# Fitting a nanobody to a MoaD/ThiS family protein

How does a binder cover greasy side chains when acidic groups and exposed backbone lie right beside them? This site on a bacterial MoaD/ThiS family protein poses that problem: burying hydrocarbon is favorable, but taking water away from polar groups has a price.

The target sequence: MITIDLKLFVTLSKYLPEDGGCLEIQKGTTVENLILDFGIPLDLVKLIFINGKKEDLGYQLDHNDRVGLFPPVGGG

The starting nanobody: EVQLLESGGGEVQPGGSLRLSCAASGFTISDTAMSWYRQAPGKQREWVSTINIVGRPLYAESVKGRFTISRDNAKNTLYLQMSSLRAEDTAVYYCATYYVPDGNPPKGDLRRYWGQGTLVTVKP

Modelled complex:
């Protein structure tokens, strides 16, 4: 098990439980796995940042990763 | 205590139907996203479907149009209605969620919970 910090920005924040944000996850979990686990449509996640760096859906999460997910910005 | 208990698995012929149930206790299922996963022998566990907190379903491409996820808040139970079953659907099916454990729910301490699994066998 590893722990990560997940932040969902703008309209995505509604997909986390009220008390969520820091998660225990299995080693080998990808960003895509998390998105699907919270039921976020994949097309609503435009940008993925891990520790300040842009990554993709296939990034495998590590202990203490800080994960930020952002929606498309132009649809307002 | 959070518990998830799957039932409804069994043997079916190709093209058949089954409804899986996941009875939840220790939390209210409408407060979380609830998922179904499956694991065939010798393969990695794969995501099947999620119903999110706002009640909208998502499906893996391999099951779209054949499986329907739903929940009954009065019974605190998650369902997976499976139709048009194929041999490749043979697997142990698990329900899962992220939830803050009882007793000490500090913000950001979500944990993954799994049920024990229920076996679905689609005959060749």
């Amino acid at each position: 098990m590893i722990t990560i910090d997940l932040k969902l920005f703008v309209t995505l924040s509604k997909y986390l439980p009220e008390d969520g944000g820091c998660l225990e996850i299995q080693k080998g979990t990808t960003v895509e796995n998390l998105i699907l686990d919270f039921g976020i449509p994949l097309d609503l996640v435009k940008l993925i940042f891990i520790n300040g760096k842009k990554e993709d859906l296939g990034y495998q999460l590590d202990h203490n990763d800080r994960v930020g997910l952002f929606p498309p910005v132009g649809g307002g | 205590e959070v518990q998830l208990l799957e039932s409804g698995g069994g043997e079916v012929q190709p093209g058949g139907s089954l409804r899986l149930s996941c009875a939840a206790s220790g939390f209210t299922i409408s407060d979380t996203a609830m998922s179904w996963y499956r694991q065939a022998p010798g393969k990695q566990r794969e995501w099947v479907s999620t119903i999110n907190i706002v009640g909208r379903p998502l499906y893996a491409e391999s099951v779209k149009g054949r499986f329907t996820i739903s929940r009954d808040n009065a019974k605190n139970t998650l369902y997976l209605q499976m139709s048009s079953l194929r041999a490749e659907d043979t697997a142990v099916y698990y329900c899962a969620t992220y939830y803050v454990p009882d007793g000490n729910p500090p913000k950001g301490d979500l944990r993954r919970y799994w049920g024990q699994g229920t076996l679905v066998t689609v005959k060749p």

Every structure and outcome here is a computed prediction, with nothing measured at the bench. Numbering runs sequentially along each chain, without an antibody scheme.

At the start, the binder's CDR2 lies against target Y15, L16, P17, G39 and P41. Its CDR3 pairs with the target strand at C22 and E24 and reaches the helix bearing D37 and F38. Each mutant is built on, and compared with, the best version so far, called the working design.

## 1. K107R

K107 in the binder's CDR3 only grazes target E18. Does it matter if arginine carries the charge?

Predicted affinity stays about the same. The arginine merely brushes target G21 and C22, probably too lightly to count, and the working design keeps lysine.

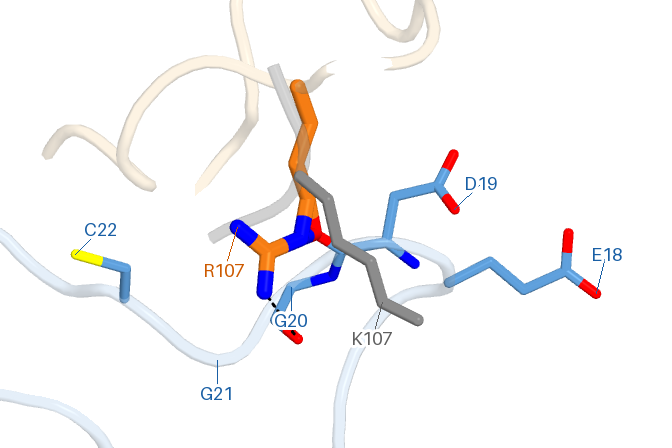
K107R beside target E18 through C22, with the old side chain gray, the new one orange and target residues blue. The close-ups each come from a single predicted structure, whose polar contacts are dashed; only those that persist from model to model count as bonds in the text.

## 2. R56S

Binder R56, in CDR2, makes no lasting contact with the target. What happens when it shrinks to serine?

The modelled interaction gets stronger, and R56S joins the working design. Serine has no steady partner either, so the contacts do not explain the gain.

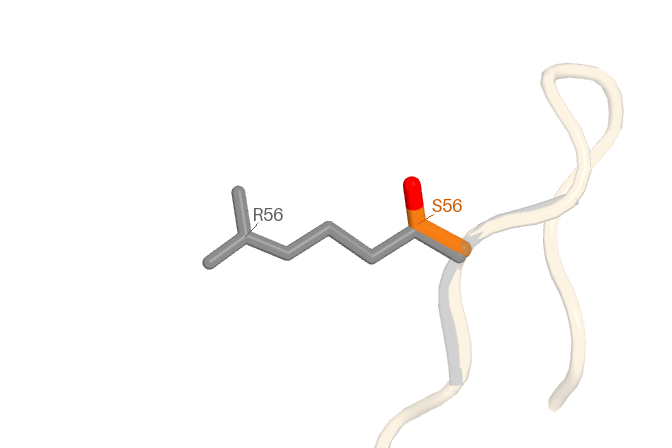
R56S, with no target residue near enough to draw.

## 3. N52L+L110I

In CDR2, N52 rests against target Y15 and G39 and hydrogen-bonds to the G39 backbone. In CDR3, L110 touches target G20 and L23 and pairs its backbone with C22 and E24. How do leucine and isoleucine fare in their places?

Predicted affinity decreases sharply, and no reliable binding pose emerges. Leucine may crowd the target loop, or isoleucine's branching may disturb the strand pairing, but this mutant cannot separate the two.

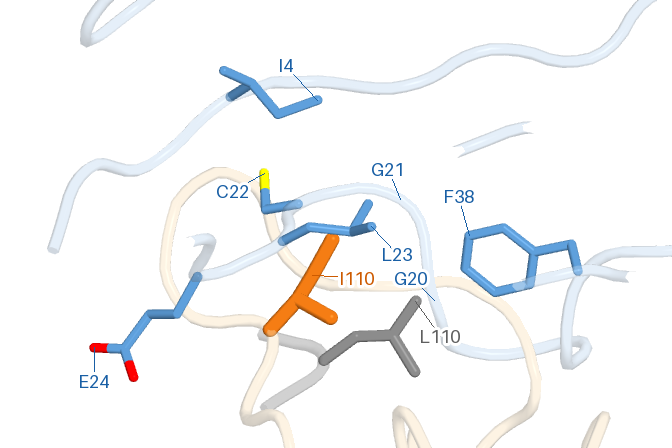
L110I laid onto the earlier design's pose, near target C22, L23, E24 and F38.

## 4. K107R+R111K

In the working design's CDR3, K107 skims target D19, while R111 lies against target E24 in a salt bridge. What if lysine and arginine trade places?

The predicted effect is neutral, and neither mutation is kept. R107 still skims D19, and K111 preserves the packing and salt bridge, suggesting that either cation suits E24.

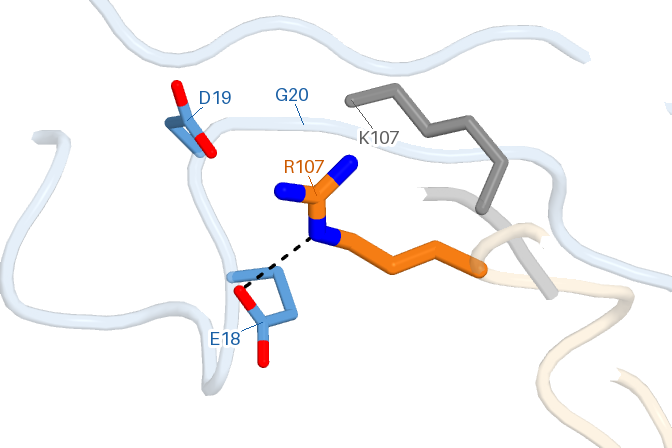
K107R near target E18, D19 and G20.

## 5. S35K

Binder S35, in CDR1, lightly touches target D37. What does a lysine do so near that acid?

The modelled interface deteriorates severely, leaving no dependable pose. The charges are complementary, but there is probably too little room for so long a side chain.

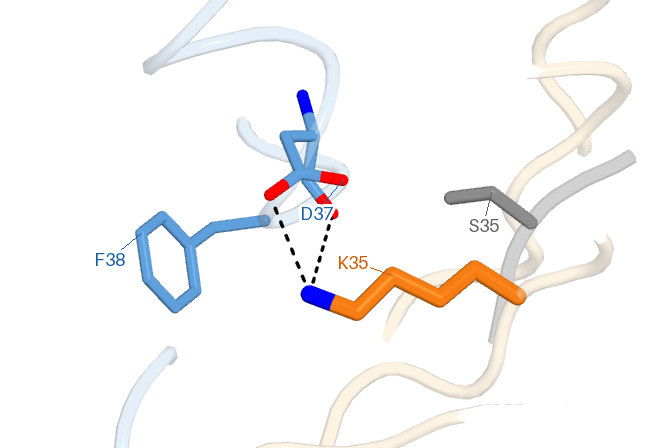
S35K beside target D37 and F38.

## 6. T50Y+Y98K

T50 in CDR2 hydrogen-bonds to the backbone of target L36 and touches G39. Y98 in CDR3 lies across target L23, I25, D37 and F38. What follows when the first becomes tyrosine and the second lysine?

The modelled interaction gets much weaker, and the binder's placement becomes uncertain. Bulk against the target backbone, charge among hydrophobic residues, or both could be responsible.

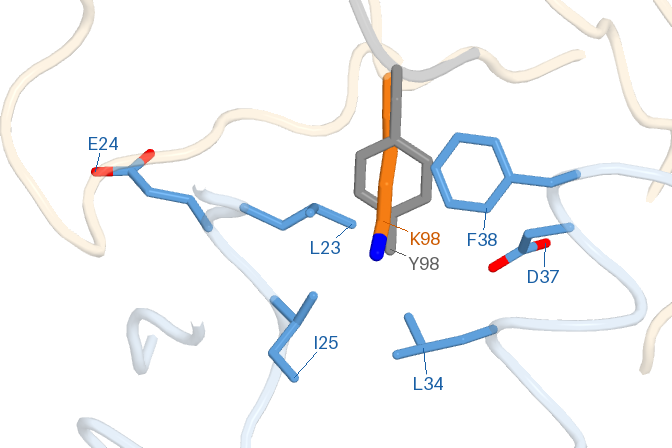
Y98K laid onto the earlier design's pose, among target L23, I25, D37 and F38.

## 7. Y98N+R112F

Binder Y98 covers the patch around target F38, and R112, also in CDR3, forms a salt bridge with target D37. How does the site respond to asparagine at 98 and phenylalanine at 112?

The predicted effect is strongly negative, with no convincing pose. The mutant gives up both a packed ring and a charge pair, so either loss may matter.

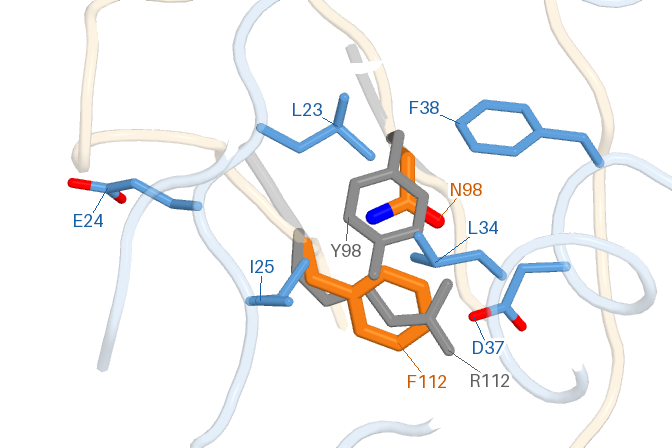
Y98N+R112F laid onto the earlier design's pose, near target L23, I25, D37 and F38.

## 8. Y98F

Suppose binder Y98, against target L23, I25, D37 and F38, loses only its hydroxyl. What changes with phenylalanine?

Predicted affinity holds roughly level. The ring keeps the same neighbors, suggesting that the hydroxyl adds little. Tyrosine stays in the working design.

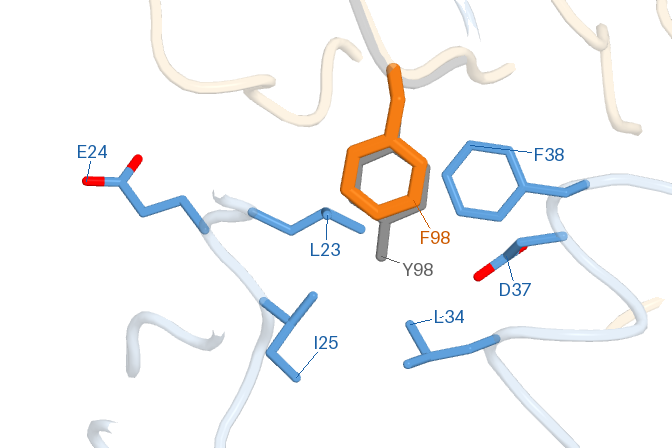
Y98F among target L23, I25, L34, D37 and F38.

## 9. N52F

Binder N52 sits against target Y15 and bonds to the G39 backbone. How does phenylalanine do beside that tyrosine?

There is a steep decrease in predicted affinity, and the complex has no trustworthy arrangement. The ring cannot make the hydrogen bond and is probably too large for the space.

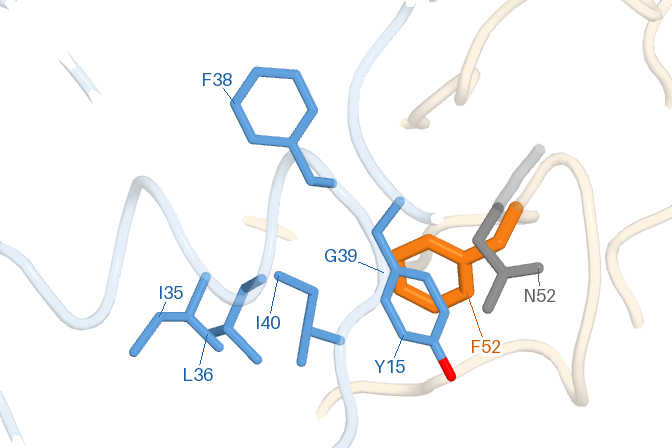
N52F laid onto the earlier design's pose, near target Y15, F38, G39 and I40.

## 10. L110I+R112Y

Binder L110 runs along the target strand from C22 to E24, and R112 pairs with target D37. What comes of isoleucine at 110 with tyrosine at 112?

The modelled interface deteriorates greatly, and no clear pose remains. Tyrosine cannot replace the salt bridge, and isoleucine may fit the strand poorly, though neither mutation is tested alone.

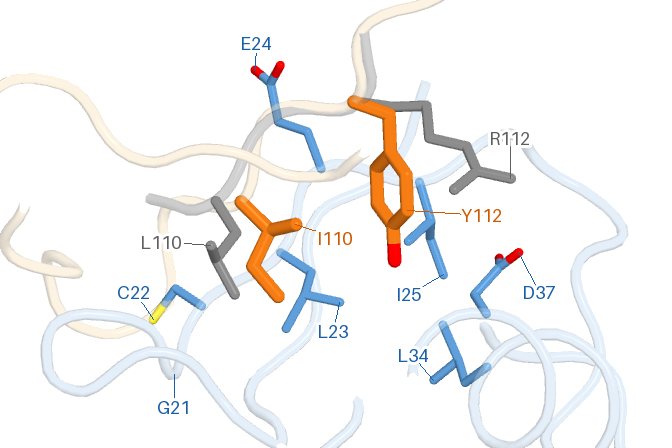
L110I+R112Y laid onto the earlier design's pose, near target C22, L23, E24 and D37.

## 11. Y98E

Binder Y98 meets target L23, I25, D37 and F38. What does glutamate make of these surroundings?

A much weaker modelled interaction results, without a reliable pose. Besides losing the ring, the mutant would probably bury a carboxylate beside the like charge of D37.

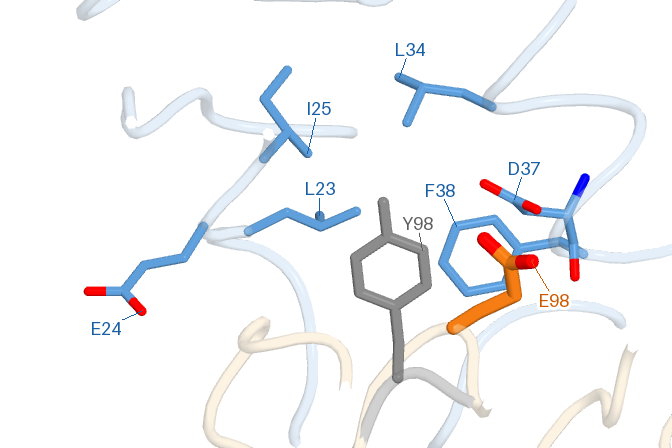
Y98E laid onto the earlier design's pose, among target L23, I25, D37 and F38.

## 12. L58V+Y98V

L58 in CDR2 leans on target G39 and P41, while Y98 spans the patch from target L23 and I25 to D37 and F38. What if both become valine?

Predicted affinity decreases markedly. V58 reaches only G39, and V98 only L23 and F38. Target E24 also loses its backbone bond to binder L110 and its packing and salt bridge with R111. The shorter side chains may loosen the wider interface, though their separate shares are unknown.

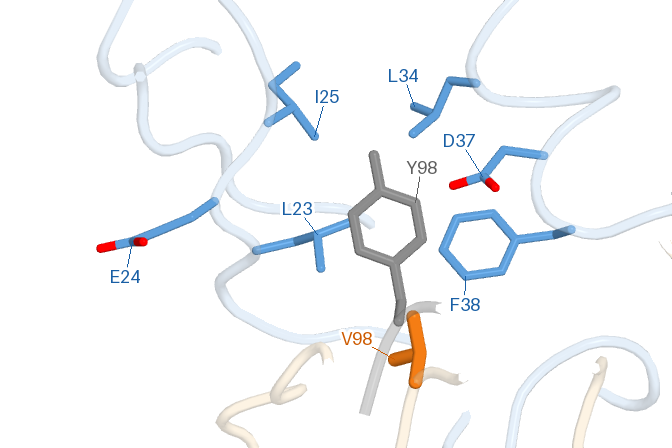
Y98V near target L23, E24, I25, D37 and F38.

## 13. I53Q

Binder I53, in CDR2, nestles against target L16 and P17. How does polar glutamine compare?

Its predicted effect is heavily negative. Q53 hydrogen-bonds to the backbone of target K14 but gives up the old packing, and binder R111 stops packing against target E24. The new bond apparently cannot repay the lost hydrophobic contact.

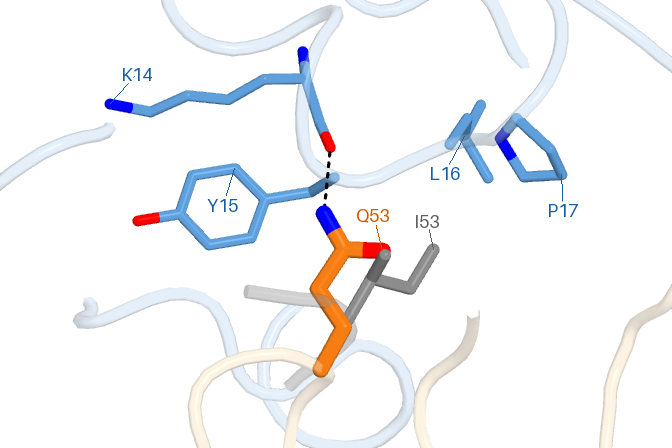
I53Q beside target K14, Y15, L16 and P17.

## 14. D109T

D109 in CDR3 just brushes target C22, and in the starting design it lies near target E24. What does threonine do here?

The modelled interface improves, and D109T is carried forward. T109 settles against target C22, L23 and E24, although binder Y98 loses contact with L23, and binder L110 with target G20. A neutral, strand-favoring residue plausibly suits this acidic edge better than another acid.

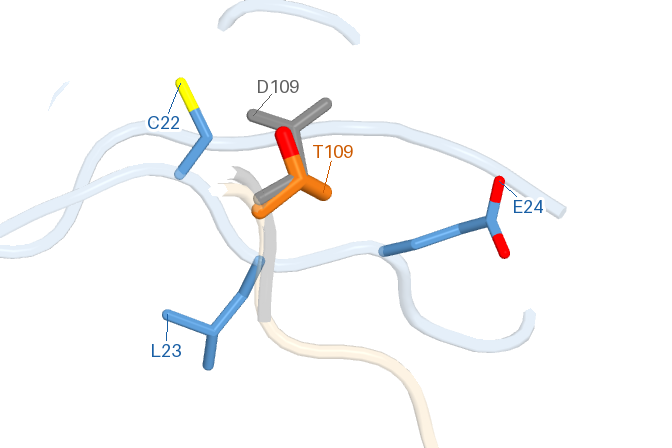
D109T along target C22, L23 and E24.

## 15. Y98T

Binder Y98 now rests on target I25, D37 and F38. How does threonine serve at this position?

The modelled interaction becomes far weaker. T98 touches D37 and F38 and hydrogen-bonds to the D37 backbone, and binder R112 gains packing on D37, but the contact with I25 disappears. Threonine seems too small to cover what a ring covers, so tyrosine remains.

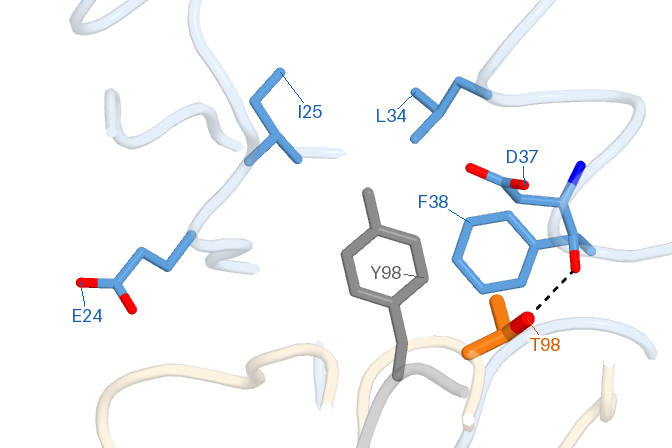
Y98T near target I25, L34, D37 and F38.

## 16. N52S+L110Y

Binder N52 touches target Y15 and bonds to the G39 backbone, while L110 lies on target L23 and pairs with the strand. What happens with serine at 52 and tyrosine at 110?

Predicted affinity increases, and both mutations are kept. S52 still touches Y15 and G39, without the hydrogen bond. Y110 retains L23 and the backbone pairing and also reaches target L16. Elsewhere, binder T50 gains contact with target F38, and binder Y98 with target L34. The pair may allow closer seating, but neither mutation can take the credit alone.

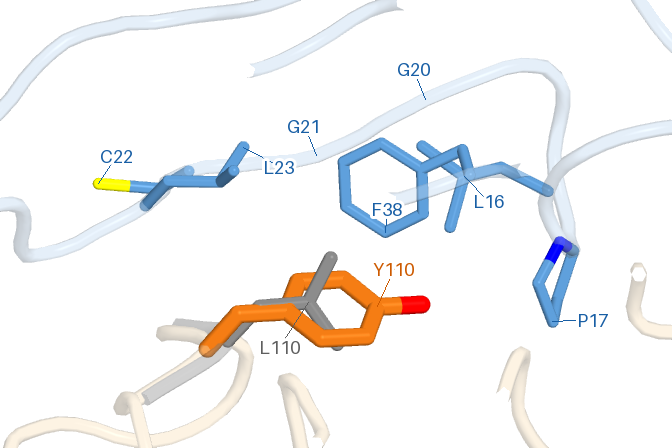
L110Y among target L16, P17, C22, L23 and F38.

## What the target wants

The best design carries N52S+R56S+D109T+L110Y, and its modelled interaction is far stronger than that of the start, with a confidently predicted pose.

Its sequence: EVQLLESGGGEVQPGGSLRLSCAASGFTISDTAMSWYRQAPGKQREWVSTISIVGSPLYAESVKGRFTISRDNAKNTLYLQMSSLRAEDTAVYYCATYYVPDGNPPKGTYRRYWGQGTLVTVKP

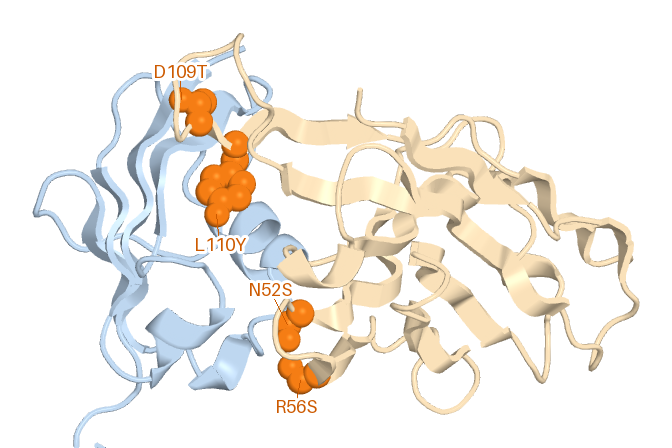
The final complex, with the target pale blue, the binder pale orange and side chains that differ from the start as orange spheres.

The predictions favor an aromatic ring, tyrosine or phenylalanine, at binder position 98, over target I25 and F38. They favor a compact residue at 52 and a hydrophobic one at 53. Along the target strand, they favor neutral threonine at binder 109 and backbone pairing at 110, where tyrosine does well in combination with S52. Serine is preferred to arginine at 56, for no evident reason.

Around this core, the best model meets target E24 with a cation at 111, and target D37 with binder R112 and Y37. Binder A33, W47, T50 and L58 cover the target stretch from L36 to P41, though their individual contributions are untested.

The predictions argue against small or charged residues at 98, bulk at 52, lysine at 35 and glutamine at 53. At both 53 and 98, a new hydrogen bond is a poor modelled trade for lost hydrophobic packing.